A phenylalanine on one of the target's helices lies near the middle of the site, with a tyrosine and several charged side chains around it. The target is a nucleotidyltransferase family protein from Clostridium, possibly just one domain of it, and the binder is a helical minibinder of 64 residues. All structures and binding changes here are computed, and none is measured.

Target sequence: MNLKFEDLYYIADKLNANDIRWVIGSSVLLYFHGIVDKPNDIDIIIDEKDIVRAKKIFDEIGIEENKENMEPFLTEYFYTYIVKNTYVDVMCNFALRHDYGIYRFILDEEAIVENKKVNDSVLPLSSLEDWYVLYQLMPGRESKIKMIEDYLKENGVESFGLLQRALKQELPVKVVESIKLIYDVKE

Starting binder: MTREELQNRIITQMRKAVVERRKRRGSLDERHRRNVERAIRDLFEDDALSPEDRRRLEEILRML

Computed backbone of the complex, before any changes:
Amino acid sequence: MNLKFEDLYYIADKLNANDIRWVIGSSVLLYFHGIVDKPNDIDIIIDEKDIVRAKKIFDEIGIEENKENMEPFLTEYFYTYIVKNTYVDVMCNFALRHDYGIYRFILDEEAIVENKKVNDSVLPLSSLEDWYVLYQLMPGRESKIKMIEDYLKENGVESFGLLQRALKQELPVKVVESIKLIYDVKE
Amino acid sequence: MTREELQNRIITQMRKAVVERRKRRGSLDERHRRNVERAIRDLFEDDALSPEDRRRLEEILRML
């Protein structure tokens, strides 16, 4: 089932009208970079200061689905909703377990790299660099990892600070090596 | 890859990104500028940073 973008704009407008700090990731982010053409669902991360208010908003506009926390996710707040016709995962304190520790996505001002305007809606976007790291810590994301890697090698890294910040956390050696290789830019 | 080789690749790509973005947009937007500045400050904290690489980073800072 393909994502209805009207549902994304509706969600964005509700969150923005309530001054929620949030960011879009995963397949919708890749869509706006032209990496995927048919995102299926919405993945968003909410600032911890706003998660209680955001949950109330989602309870009003959508229907919560039962979902158990699954490995490798150690995300403190992880809710799944259906809003109109679209599945949306709502996360706060997003974290992933791996063999060498726990990796945490930090939502701060630097993690929101673009406020994309579509029609009258504002869509805060996370970075491809952060999702390159995050996807490598999830099972079954090999295709998306490769697509982002190819994109960054072709177009260059933009979020240098976010990659440096990621490298300061514990990461599997394979992930660290992959980050080093995206700086190997084709001529 | 040694730490020095990695730093050289990062500095080289960072300079190219800054130059290309200025050409395309006439100036850097604030988020990109702050992102690059943070990355440079992190590199300055590295004891393995050579004097030549420090000069290259200082040049990039002046372009911001």

That phenylalanine is F160. Every residue numbered above 100 belongs to the target, and all others discussed belong to the binder. Each design is built from the best so far, the incumbent, and compared with it.

Q: In the binder's first helix, M14 rests against F160. In the second, R31 touches I112 and V113 and hydrogen-bonds to the I112 backbone. Is M14N+R31F likely to make the binder stickier?

A: No, likely less sticky. The variant cannot be placed reliably on the target. Losing a greasy contact or a hydrogen bond could be responsible.

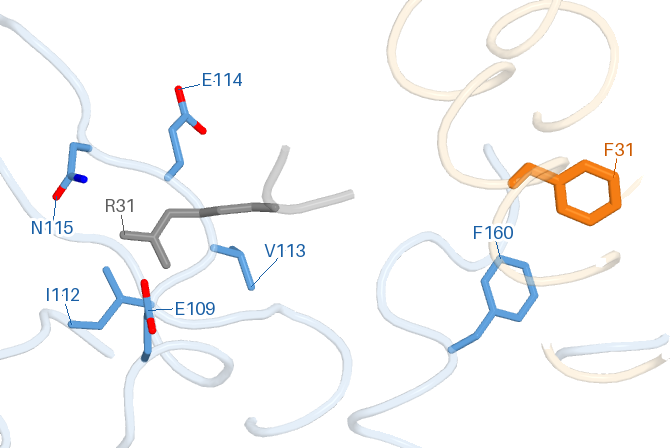
R31F laid onto the earlier pose near I112 and V113, with the old side chain gray, the new one orange and target residues blue. In every panel, a dashed line is a polar contact in that particular model; the description keeps to bonds found in a majority of the models.

Q: N35, in helix 2, touches S159 and hydrogen-bonds to the backbone of F160 and G161. Is the N35W variant predicted to lose affinity?

A: Yes, predicted affinity is lost, and the binding mode becomes uncertain. Tryptophan is probably too bulky for a spot where a small amide meets the target's backbone.

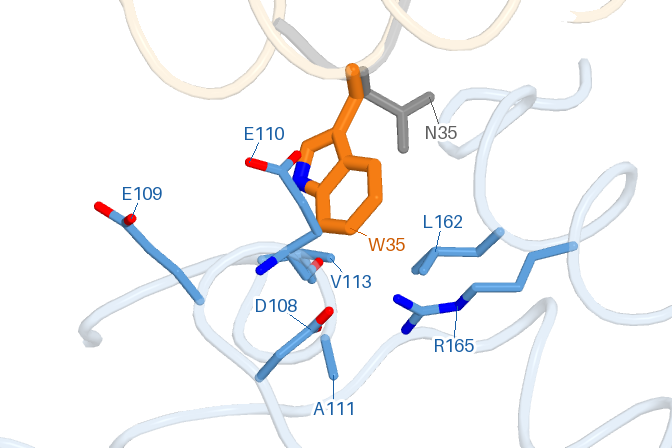
N35W laid onto the earlier pose near E109, E110 and V113.

Q: L6, early in helix 1, leans on K180. Is L6F expected to hurt binding?

A: No, it helps greatly in the model. F6 reaches L167 and Y183 as well as K180, so the broader ring plausibly covers a hydrophobic patch that leucine only borders. This design becomes the incumbent.

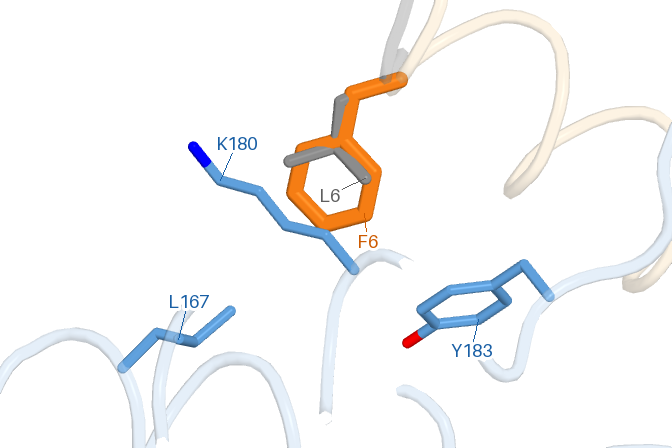
L6F beside L167, K180 and Y183.

Q: N8 and K16, both in helix 1, have no lasting contact with the target. Does N8R+K16R make the modelled association less stable?

A: No, predicted stability is about the same, and the incumbent stays. R8 finds no partner and R16 only grazes V185 and E187. A salt bridge from R9 to D184 appears without evident benefit.

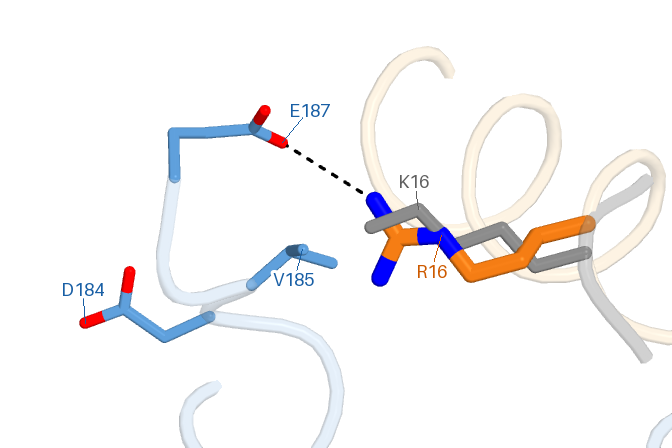
K16R near D184, V185 and E187.

Q: F6 covers L167, K180 and Y183, while R34 in helix 2 brushes E109 and E110. Would F6L+R34G be a gain or a loss for binding?

A: A large predicted loss, with no dependable placement. Giving up the ring probably undoes its earlier benefit, and glycine may also loosen the helix.

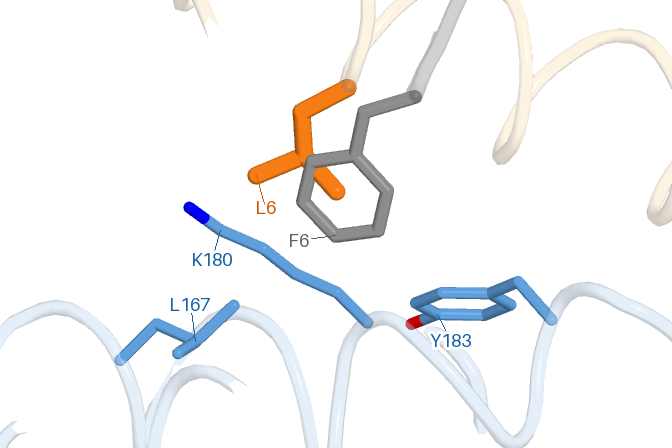
F6L beside L167, K180 and Y183.

Q: Q13, in helix 1, nestles against G156, V157, F160 and Y183 and hydrogen-bonds to the V157 backbone. R56, in helix 3, has no regular target partner. Is Q13E+R56F likely to make the binder stickier?

A: No, likely far less sticky, and the model settles on no clear arrangement. Glutamate may put a charge into a sheltered spot, though R56F could contribute.

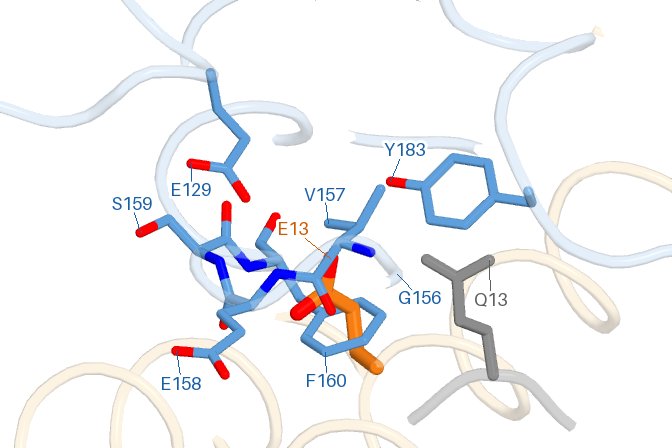
Q13E laid onto the earlier pose near V157, F160 and Y183.

Q: With the same two residues in play, is the Q13N+R56E variant predicted to lose affinity?

A: Yes, much predicted affinity is lost, again without a trustworthy pose. Asparagine keeps the amide but may be too short to make glutamine's contacts. The effect of R56E cannot be separated out.

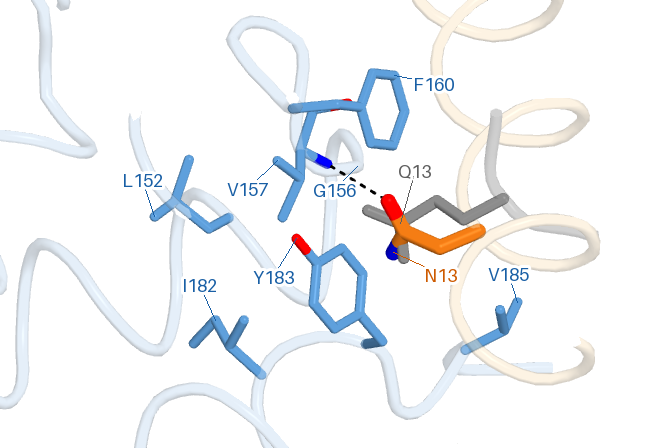
Q13N among G156, V157, F160 and Y183.

Q: E20, in helix 1, makes no consistent target contact, and V36, in helix 2, just reaches F160. Is E20R+V36L expected to hurt binding?

A: No, it helps greatly in the model, giving a new incumbent. R20 hydrogen-bonds to the backbone of N155 and V157 and forms a salt bridge with E158, while L36 settles against F160. D42 and L43 pick up Q164, although Q13 and N35 each lose a hydrogen bond to the target's backbone. Better charge pairing and fuller packing may both contribute.

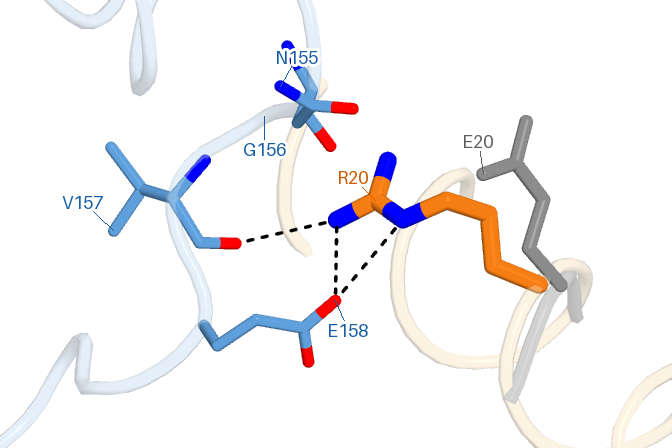
E20R beside N155, V157 and E158.

Q: R20 now holds that target loop, while L28, in a binder loop, has no persistent target contact. Does R20E+L28A make the modelled association less stable?

A: Yes, far less stable in the prediction, with the binder's position left in doubt. Glutamate cannot donate arginine's hydrogen bonds and may repel E158, but L28A might also disturb the binder's fold.

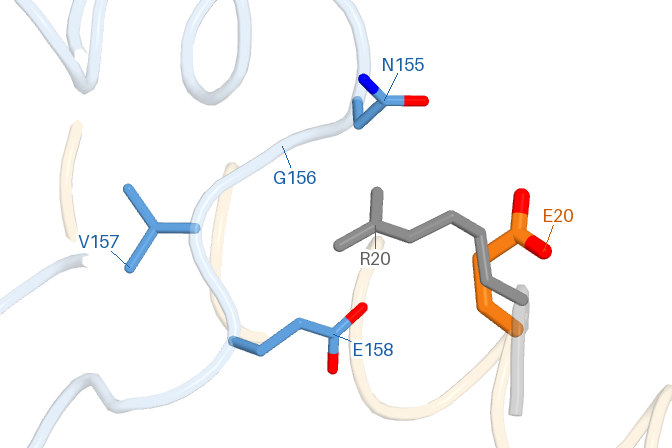
R20E laid onto the earlier pose near N155, V157 and E158.

Q: M14 lies on F160, and R31 touches V113 while hydrogen-bonding to the backbone of E109 and I112. Would M14I+R31Y be a gain or a loss?

A: A large predicted loss. I14 still meets F160, and Y31 keeps V113 but bonds to the E110 backbone instead. N35 regains contacts, while A39 loses a hydrogen bond to Q164. Arginine may suit this acidic edge better, or branched isoleucine may fit less well than flexible methionine.

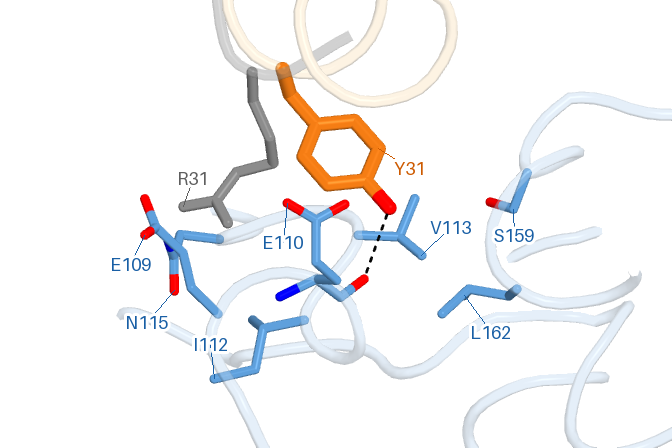
R31Y near E109, E110, I112 and V113.

Q: In helix 2, H32 skims E158 and F44 has no regular target contact. Is H32F+F44M likely to make the binder stickier?

A: Yes, likely stickier, and both replacements are carried forward. F32 lies against E158, M44 remains unengaged, and R9 adds contact with Y183. Salt bridges from K16 to E187 and from R20 to E158 disappear. The new ring contact is a plausible cause, though this pair does not isolate it.

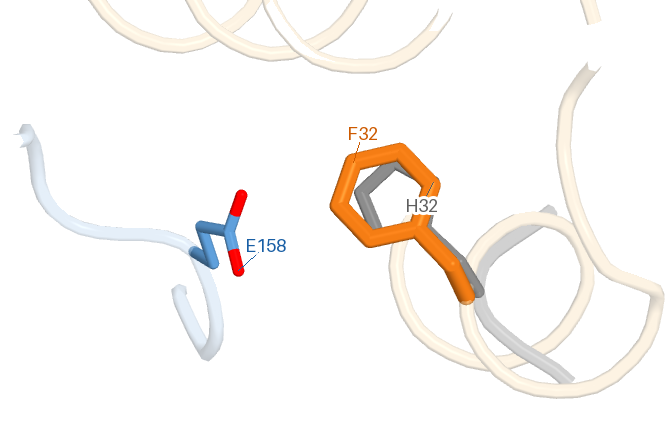
H32F beside E158.

Q: With F32 resting on E158, is the F32L variant predicted to lose affinity?

A: Yes, predicted affinity falls sharply. L32 touches V113 instead of E158. Hydrophobicity alone seems insufficient here, and a flat ring may better cover the glutamate's carbon chain.

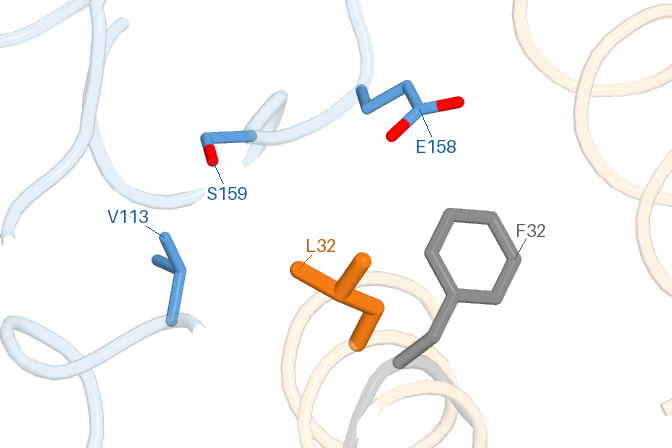
F32L near V113, E158 and S159.

Q: F32 sits on E158 and L36 on F160. Is F32W+L36D expected to hurt binding?

A: Yes, it hurts badly in the model. W32 spreads over V113, E158 and S159 and hydrogen-bonds to the V113 backbone, and R20 recovers its salt bridge. D36, however, sets a charge against F160, and Q13 loses contact with that ring. The aspartate is the likelier culprit, although tryptophan is not tested alone.

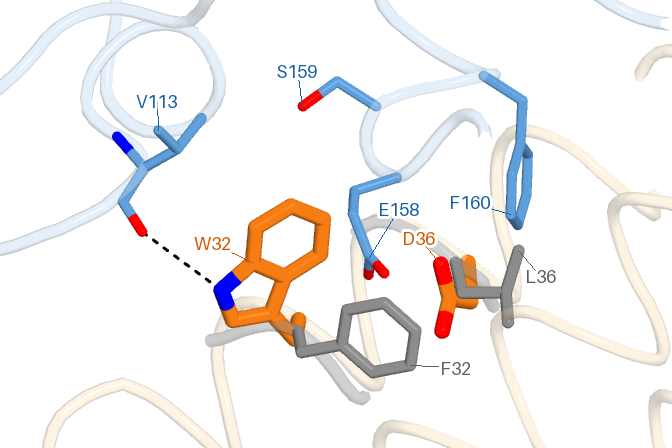
F32W+L36D near V113, E158, S159 and F160.

Q: F6 contacts L167, K180 and Y183, and Q13 contacts F160 and Y183. Does F6I+Q13F make the modelled association less stable?

A: Yes, far less stable in the prediction, and no convincing complex emerges. Isoleucine may underfill the patch at position 6, and phenylalanine may crowd position 13.

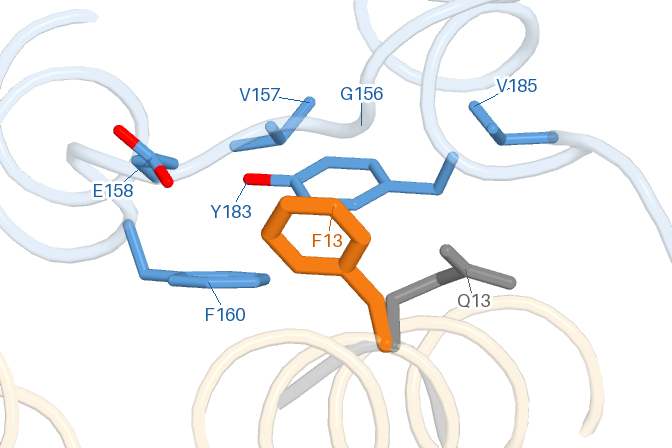
Q13F laid onto the earlier pose near V157, F160 and Y183.

Q: Q13 touches F160 and Y183. A39, in helix 2, touches F160 and hydrogen-bonds through its own backbone to Q164. Would Q13E+A39L be a gain or a loss?

A: A large predicted loss. E13 keeps both neighbors and adds V185, while L39 contacts F160, G161 and Q164. D42 loses its links to Q164 and K168, and L43 leaves Q164. Leucine may wedge helix 2 away, and the charge at position 13 may again be costly.

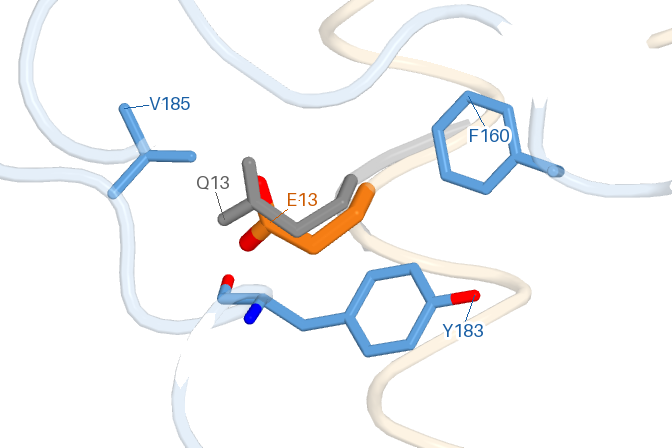
Q13E beside F160, Y183 and V185.

Q: F32 lies against E158. Is F32Y likely to make the binder stickier?

A: No, likely unchanged, so F32 stays. Y32 touches E158 only lightly, and K16 regains its salt bridge with E187. Set beside the leucine result, this suggests that the ring matters more than the added hydroxyl.

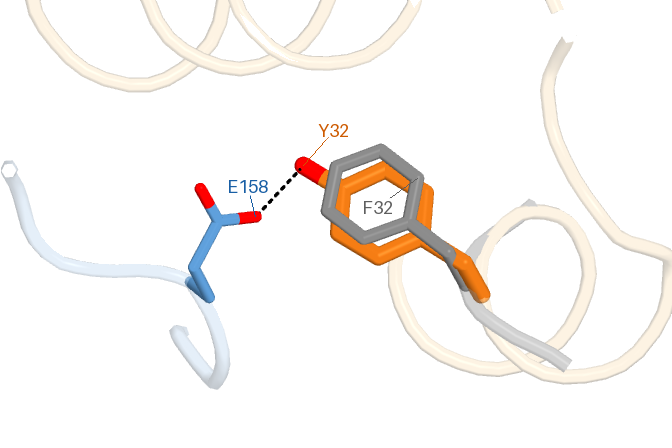
F32Y beside E158.

Q: A17 in helix 1 and A39 in helix 2 both touch F160, and A39 also bonds to Q164. Is the A17I+A39F variant predicted to lose affinity?

A: Yes, much predicted affinity is lost. I17 adds G156, V157 and V185, and F39 contacts F160, G161 and Q164. The binder shifts, however, and R9 loses its packing against Y183 and D184 while Q13 leaves F160. The alanines probably allow a close approach that one or both larger side chains prevent.

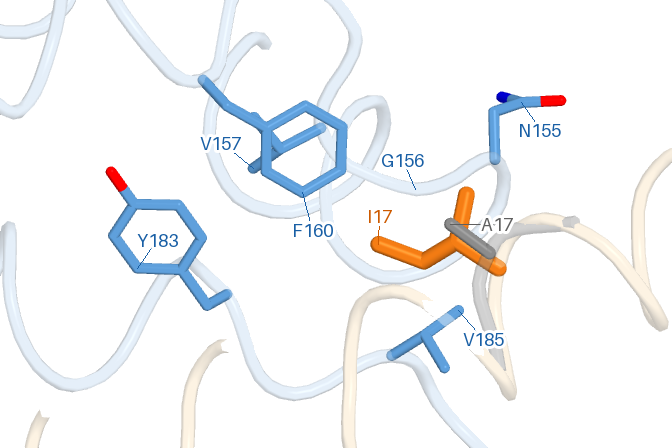
A17I near G156, V157, F160 and V185, with the old binder laid onto the new pose.

The best design overall carries L6F+E20R+H32F+V36L+F44M. Its modelled interface is confident, and its predicted binding is far better than that of the starting binder.

Final binder: MTREEFQNRIITQMRKAVVRRRKRRGSLDERFRRNLERAIRDLMEDDALSPEDRRRLEEILRML

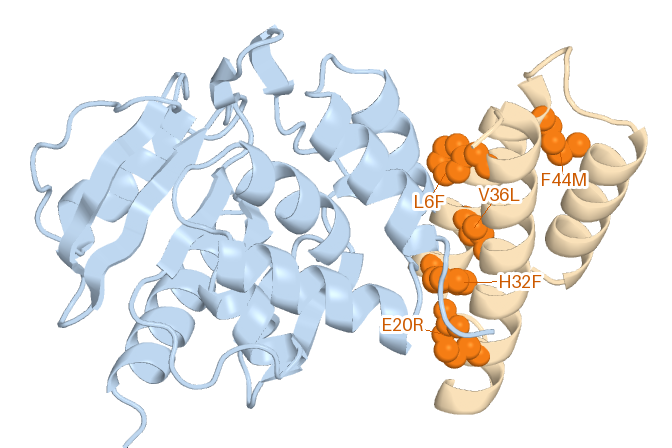
The final complex, with the target pale blue, the binder pale orange and side chains that differ from the start as orange spheres.

The predictions favor a binder that encloses F160 with two helices, using nonpolar M14 and L36, small A17 and A39, and neutral Q13. They favor phenylalanine at position 6, against L167, K180 and Y183, and phenylalanine or tyrosine at 32, near E158. These two ring positions have the firmest support, since each is tested by single replacements.

Around that core, the favored design uses arginines at 9, 20, 21, 31 and 38 to meet acidic side chains and the target's backbone, while D42 pairs with Q164 and K168. The predictions argue against leucine at 6 or 32 and tryptophan at 35. With less certainty, because the replacements come in pairs, they also disfavor acids at 13, 20 or 36, a shorter or bulkier residue at 13, and extra bulk at 17 or 39.